# Tuning a nanobody against an HPr family protein

The target is an HPr family phosphocarrier protein from Gammaproteobacteria, and the binder is a nanobody. All structures and binding effects here are computed, not measured.

Target sequence: MTKSTDNQHEREYEVECQLINSHGIHIRTAAMISEICERFDATVIIKSARAESDGRDMMRLLMLEATCGTALKIMAKGIQAEQAVLALQDVINSGFNDMDMT

Starting nanobody: QVQLQESGGGLVQPGGSLRLSCAASGRPLSIYNTGWFRQAPGKGREFVASINAFDDSIDYTDSVKGRFTISRDNAKNTMYLQMNNLKPEDTATYYCARGLFLPIGRGAKNYPHWGQGTQVTVSS

Backbone model:
Amino acid sequence: MTKSTDNQHEREYEVECQLINSHGIHIRTAAMISEICERFDATVIIKSARAESDGRDMMRLLMLEATCGTALKIMAKGIQAEQAVLALQDVINSGFNDMDMT
Amino acid sequence: QVQLQESGGGLVQPGGSLRLSCAASGRPLSIYNTGWFRQAPGKGREFVASINAFDDSIDYTDSVKGRFTISRDNAKNTMYLQMNNLKPEDTATYYCARGLFLPIGRGAKNYPHWGQGTQVTVSS
């Protein structure tokens, strides 16, 4: 099967980020991740060193057991994949807008 | 690193108009909640208007509805505030602000990135 290199790369994006809020991924932050993912026309996968989760699946996000300091990879594909990974990266790197801190 | 640069302020008579611009560099404004705040001397920053990143919905503080129009030109990565029928109480330093994709809200805490401000003075 012949694939266009440009089309394939234009639709898949990956970024790295780090959890900096004190509780990491928990119910409130998982809900925020899921809400963000639901607003983009893209499939989003959140990866840690040991596990991965669909970004829209709160139960699997919680099962990542990702704590403060955990490095994550965010991969997306679809029409809005680039927008999704950038929006998520910024929110996560901000500590969900300083959710657990002042 | 994101930089925001306001322009278009000045001195204008009551009833006059001004158009403020906020040029952004780095990431596209379209994936962020963006807006305008203003600060009169001796007062805190007050929310003026915003554009929601997801659906481009627009929010205005009550005192400017019908007089101010916020807009965004994604090709120029620039946000605008058209201010018509200006009143002395609109006198303030106006700041453009960039939030995140979430949370949504009028509070200044939701906007981690700010420009340096442009002065608008409305007087006879």

Residues are numbered sequentially along each chain, without an antibody numbering scheme.

The nanobody sits on a mostly helical surface. From CDR1, Arg27 and Tyr32 engage the target's Asp90, while Ile31 rests against its Gln83 and Leu86. Phe54 in CDR2 leans on the target's Arg39. In CDR3, Leu100 through Pro103 form a hydrophobic stretch, with Phe101 touching the target's Ile36, Arg39, Phe40 and Ala87.

Each trial makes one mutation in the incumbent, the best design so far.

## Trial 1: Y32F

The binder's Tyr32 lies against the target's Asp90 and hydrogen-bonds to it. With phenylalanine, predicted binding is weaker. No reliable pose emerges, plausibly because the missing hydroxyl helped anchor CDR1 to the carboxylate.

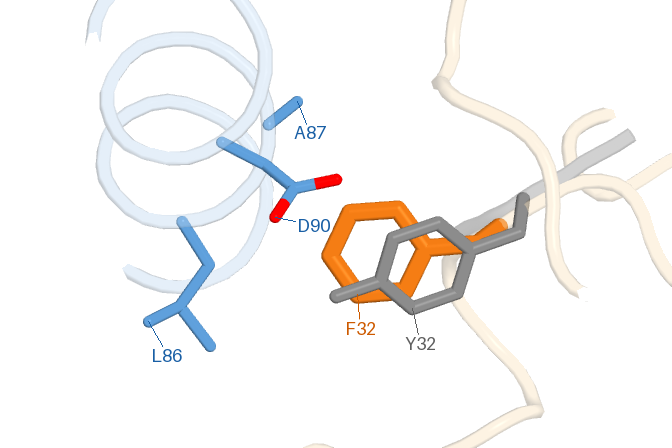
Y32F near Leu86, Ala87 and Asp90, with the old side chain gray, the new one orange and target residues blue. Only one of the repeated predictions is pictured each time, with dashes for its possible hydrogen bonds; the discussion ignores those that don't recur across predictions.

## Trial 2: I31N

Asparagine replaces the binder's Ile31, which touches the target's Gln83 and Leu86. The mutation is expected to hurt, and the nanobody's placement becomes uncertain. A polar amide is probably a poor partner for the leucine.

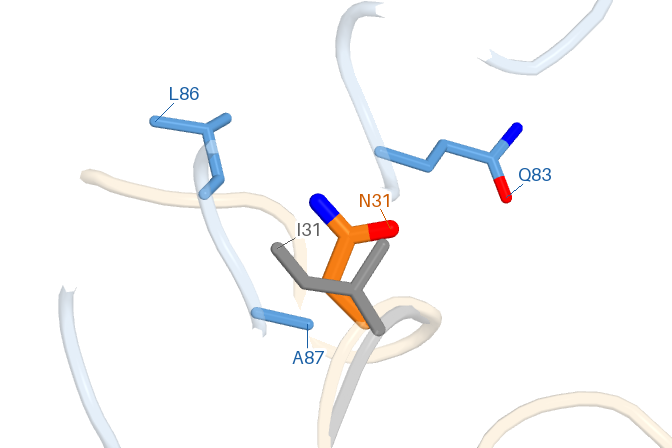
I31N, laid onto the earlier pose, beside the target's Gln83, Leu86 and Ala87.

## Trial 3: Y32W

Tyr32, partner of the target's Asp90, now becomes tryptophan. This variant underperforms in silico and has no dependable pose. The indole can donate a hydrogen bond, but it may be too bulky or hold its donor in an unsuitable place.

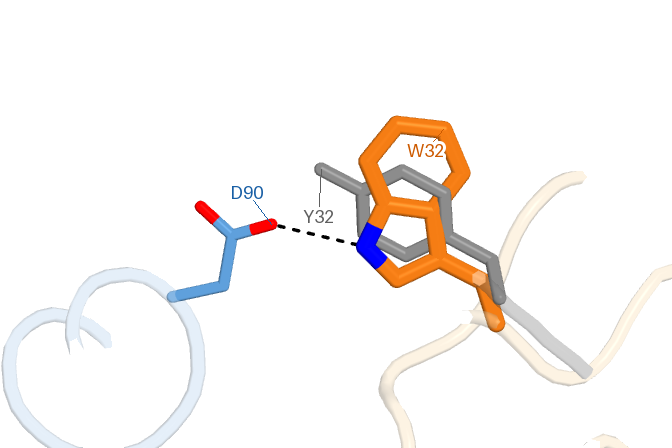
Y32W beside the target's Asp90.

## Trial 4: L100K

Leu100 in CDR3 lies across the target's Asp90, Val91 and Asn97. Swapping in lysine reduces predicted binding and leaves the pose unresolved. Any attraction to Asp90 apparently fails to make up for losing leucine's nonpolar fit.

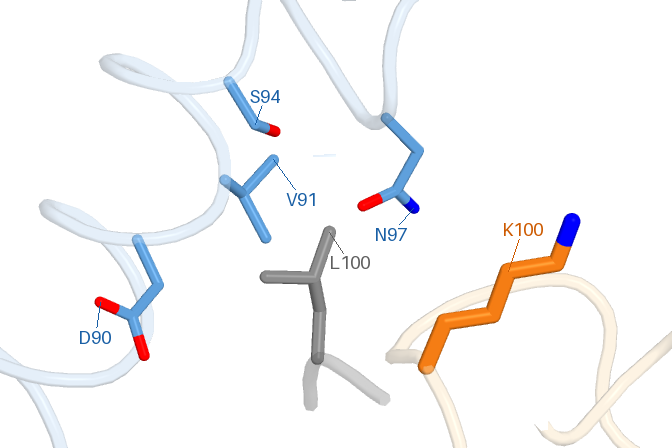
L100K among the target's Asp90, Val91, Ser94 and Asn97.

## Trial 5: L100E

Glutamate puts the opposite charge where Leu100 meets those same target residues. It too is expected to give a weaker binder, with no trustworthy pose. A carboxylate would likely repel Asp90 and sit poorly against Val91.

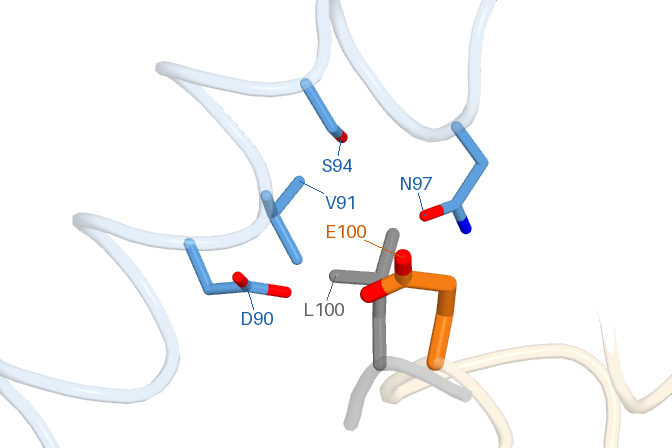
L100E among the target's Asp90, Val91, Ser94 and Asn97.

## Trial 6: I31V

Valine trims one carbon from Ile31, next to the target's Gln83 and Leu86. Predicted binding is reduced, and the complex cannot be modelled with confidence. Valine is still hydrophobic, which suggests that reach matters too.

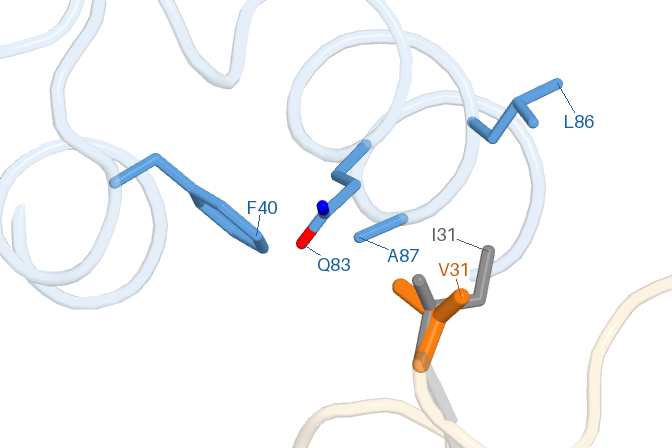
I31V, laid onto the earlier pose, near the target's Phe40, Gln83, Leu86 and Ala87.

## Trial 7: L102D

Leu102 in CDR3 touches the target's Glu35 and Ile36. Aspartate here is expected to hurt, so the starting design remains the incumbent. No clear pose is found, perhaps because the mutation removes cover from Ile36 and brings a negative charge near Glu35.

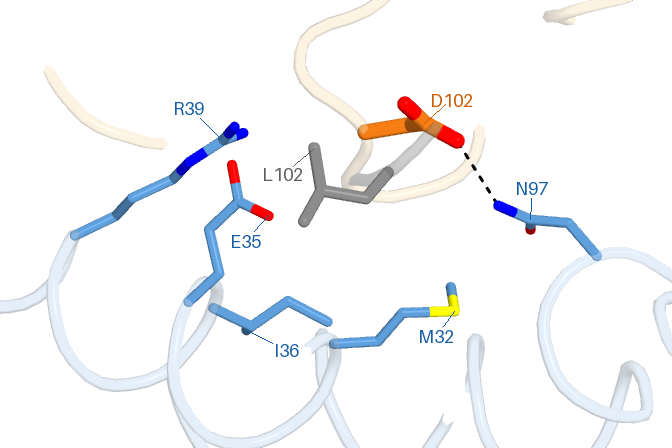
L102D near the target's Met32, Glu35, Ile36, Arg39 and Asn97.

## Trial 8: N110K

Lysine replaces CDR3's Asn110, which only grazes the target's Asn97. Predicted binding is greatly improved, and this variant becomes the incumbent.

Lys110 makes equally faint contact with Asn97. Elsewhere, the target's Glu35 gains contact with the binder's Phe54 and loses it with Leu102. These shifts do not explain so large a gain, though altered loop shape or longer-range attraction to acidic target residues could contribute.

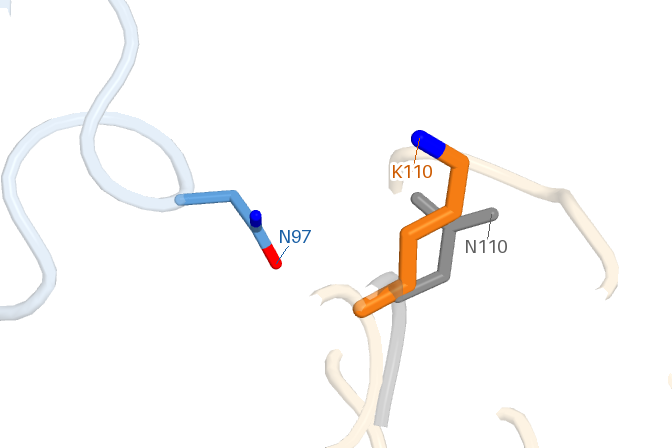
N110K near the target's Asn97.

## Trial 9: R27N

The binder's Arg27 touches the target's Leu86, hydrogen-bonds to Gln89 and forms a salt bridge with Asp90. An asparagine in its place underperforms in silico. Only the Leu86 contact survives, suggesting that arginine's length and charge are what secure the two polar partners.

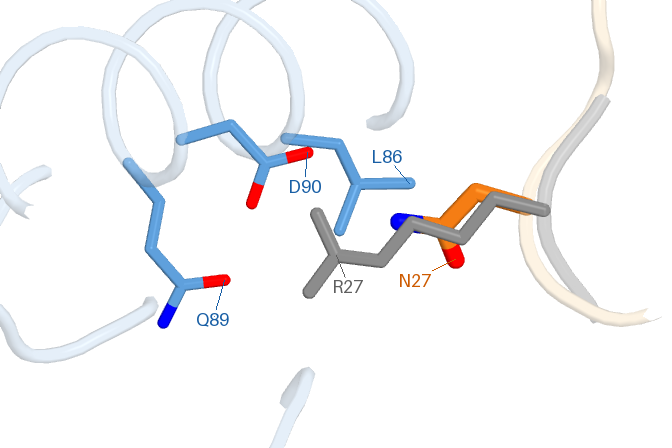
R27N beside the target's Leu86, Gln89 and Asp90.

## Trial 10: F54Y

Tyrosine adds a hydroxyl to Phe54, which rests against the target's Glu35 and Arg39 and has a backbone hydrogen bond to the latter. Predicted binding is stronger, and the mutation joins N110K in the incumbent. The contacts stay the same, so they offer no explanation. The hydroxyl may simply suit these charged surroundings.

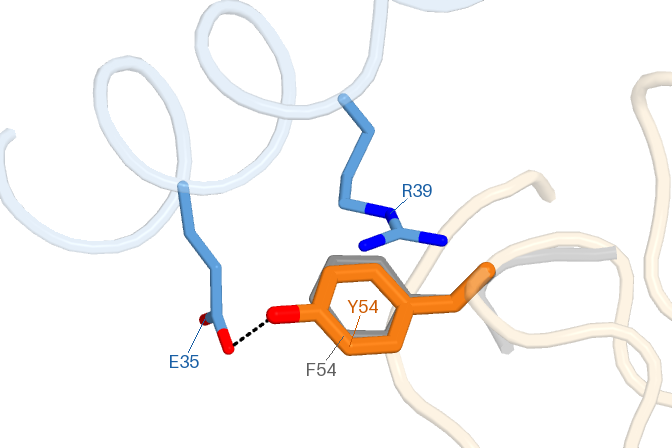
F54Y beside the target's Glu35 and Arg39.

## Trial 11: L102F

In this incumbent, Leu102 contacts the target's Met32, Glu35 and Ile36. Enlarging it to phenylalanine is expected to hurt badly.

Phe102 keeps those partners, reaches the target's Val91 and adds a backbone hydrogen bond to Asn97. The target's Arg39 gains a backbone hydrogen bond with the binder's Ala53 and a salt bridge with its Asp56. However, the binder's Tyr54 stops packing against Arg39, and its Leu100 loses Asp90 and Val91. The ring seems to shift the interface, costing packing that matters more than the new contacts.

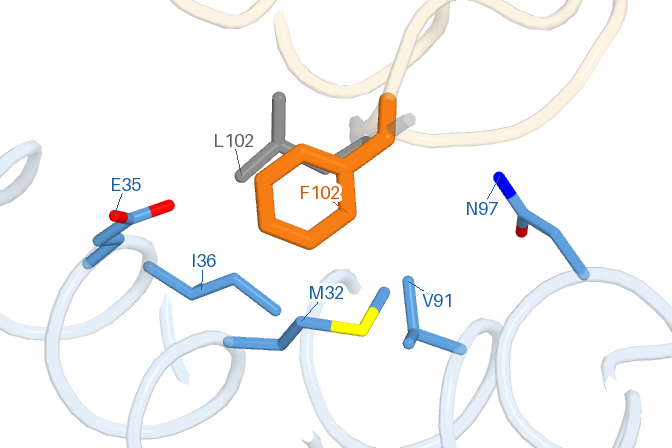
L102F among the target's Met32, Glu35, Ile36, Val91 and Asn97.

## Trial 12: Y54L

Leucine replaces Tyr54, the ring lying against the target's Glu35 and Arg39. The result is expected to be a weaker binder. Leu54 still touches Arg39 but loses Glu35 and the backbone hydrogen bond. A broad aromatic ring probably spans this pair better.

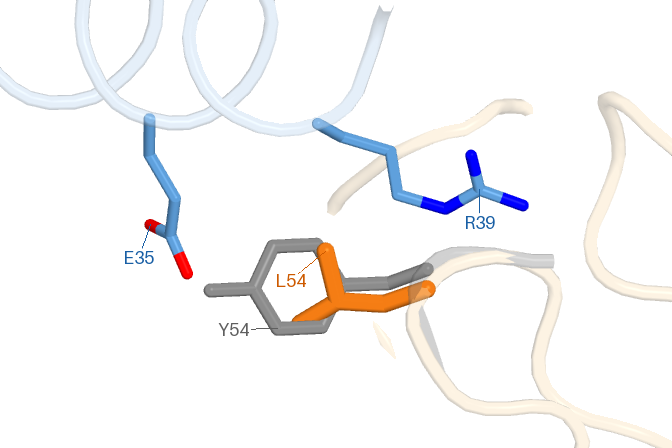
Y54L beside the target's Glu35 and Arg39.

## Trial 13: L102I

Isoleucine moves the branch point of Leu102, which touches the target's Met32, Glu35 and Ile36. Predicted binding is reduced. Ile102 keeps Met32 and Ile36 but loses Glu35, hinting that branching next to the backbone fits less well.

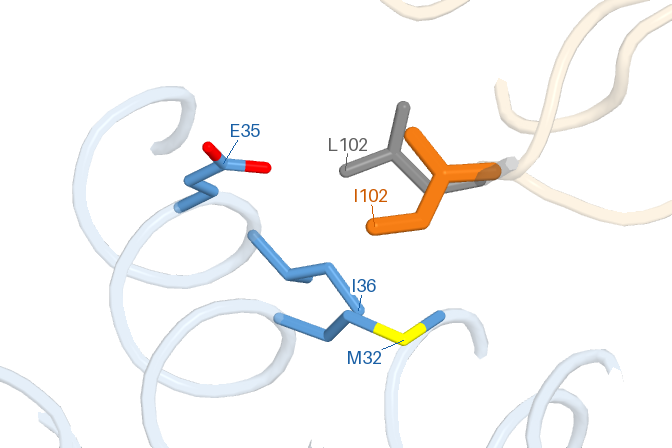
L102I beside the target's Met32, Glu35 and Ile36.

## Trial 14: L100M

The binder's Leu100 now sits against the target's Asp90, Val91, Ser94 and Asn97. With methionine, predicted binding is much weaker. Met100 has the same neighbors, so the contacts leave the drop unexplained. Its flexible, unbranched chain may fill the space less snugly.

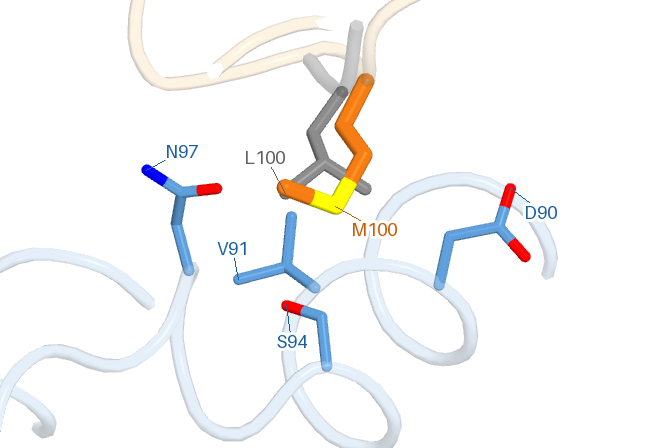
L100M among the target's Asp90, Val91, Ser94 and Asn97.

## Trial 15: R98I

Arg98 in CDR3, which just brushes the target's Asp90, becomes isoleucine. The variant underperforms in silico.

Ile98 makes no consistent target contact. The binder's Leu102 picks up the target's Val91, but its Tyr32 and Pro103 lose packing against Asp90 and Asn97, respectively. Arginine may support the loops while supplying positive charge near Asp90.

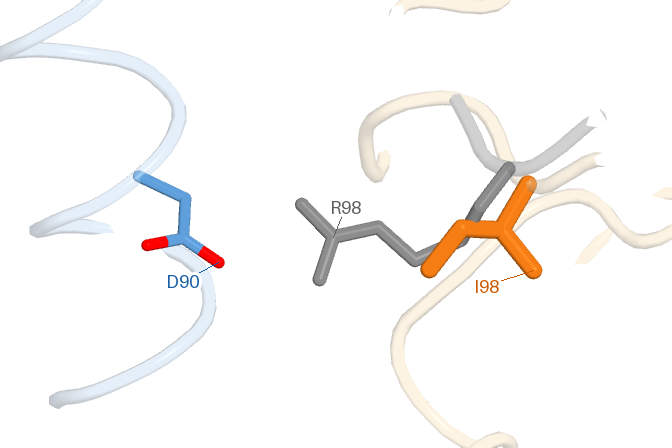
R98I near the target's Asp90.

## Trial 16: L102V

Valine shortens Leu102 where it meets the target's Met32, Glu35 and Ile36. Predicted binding is sharply reduced, and no convincing pose remains. Valine branches early like isoleucine and has less reach, which probably compounds the poor fit.

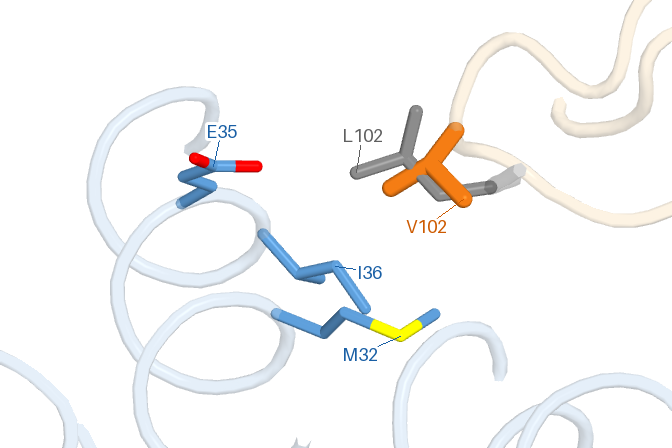
L102V beside the target's Met32, Glu35 and Ile36.

## Trial 17: I31V

This mutation returns in a design carrying F54Y/N110K, where Ile31 touches the target's Phe40, Gln83, Leu86 and Ala87. The variant is expected to be a far weaker binder. Val31 retains only Gln83, although the binder's Pro28 now meets Leu86. Isoleucine's extra carbon appears necessary to reach the hydrophobic patch.

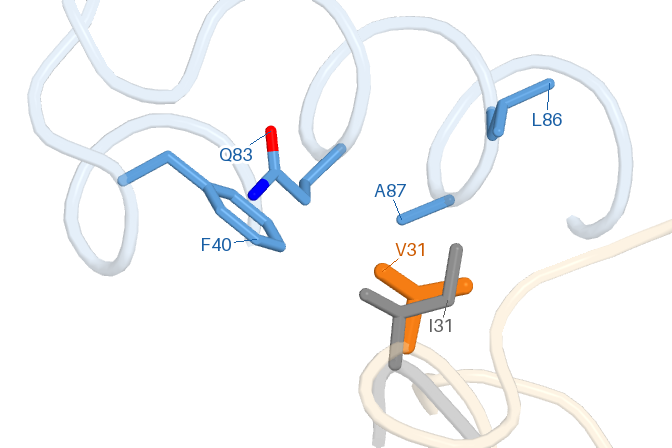
I31V near the target's Phe40, Gln83, Leu86 and Ala87.

## Trial 18: Y32H

Histidine replaces Tyr32, which still packs against and hydrogen-bonds to the target's Asp90. This design outperforms the incumbent in silico and takes its place.

His32 keeps the hydrogen bond without the packing. Taken with phenylalanine and tryptophan, this suggests that a well-placed donor matters more than a large ring.

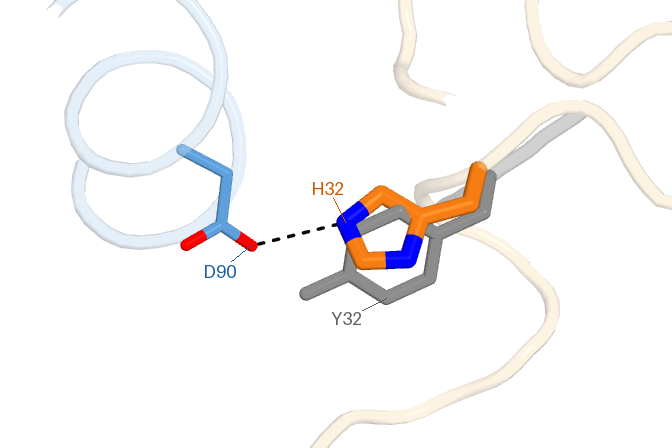
Y32H beside the target's Asp90.

## Trial 19: I31H

The binder's Ile31, now touching the target's Gln83, Leu86 and Ala87, is changed to histidine. Predicted binding is much weaker, so the incumbent stands. The pose is uncertain, but a flat, polar ring likely cannot reproduce isoleucine's fit.

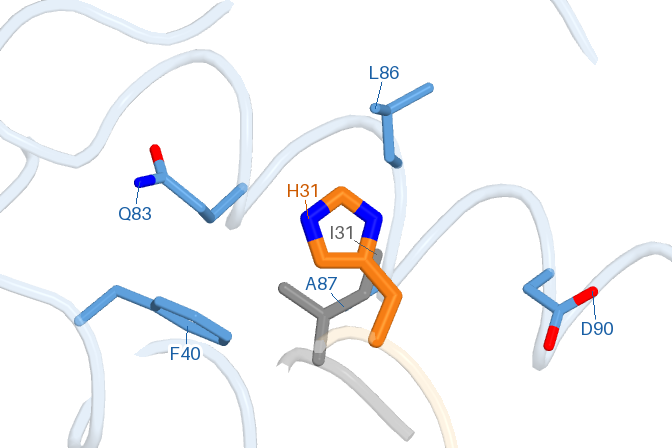
I31H near the target's Phe40, Gln83, Leu86, Ala87 and Asp90.

## What this target wants from a binder

The best design carries Y32H/F54Y/N110K. Its interface is modelled with confidence, and it is expected to be a far stronger binder than the starting nanobody.

Final sequence: QVQLQESGGGLVQPGGSLRLSCAASGRPLSIHNTGWFRQAPGKGREFVASINAYDDSIDYTDSVKGRFTISRDNAKNTMYLQMNNLKPEDTATYYCARGLFLPIGRGAKKYPHWGQGTQVTVSS

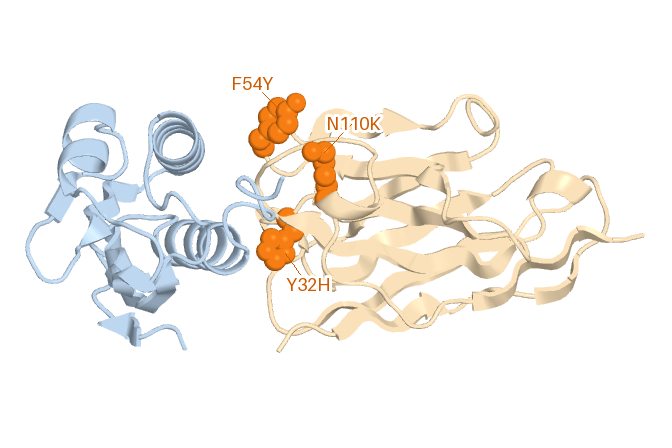
The final complex, with the target pale blue, the binder pale orange and the Y32H/F54Y/N110K side chains as orange spheres.

The predictions favor a closely fitted hydrophobic core: Ile31 against the target's Leu86 and Ala87, Leu100 against its Val91, and Leu102 against its Met32 and Ile36. Every replacement tried at these binder positions underperforms, even the conservative ones. The binder's Phe101 and Pro103 also sit in the interface, but neither is tested.

Around that core, the target's Asp90 is best served by a salt bridge from Arg27 and a hydrogen-bond donor at binder position 32, preferably histidine. The predictions also prefer an aromatic ring, especially tyrosine, at position 54 beside the target's Arg39. They favor the positively charged Arg98 and Lys110 in CDR3, although neither makes much direct contact.

What they disfavor is adding charge or polarity to the core, changing the size or branching of its side chains, and removing the binder's polar links to Asp90.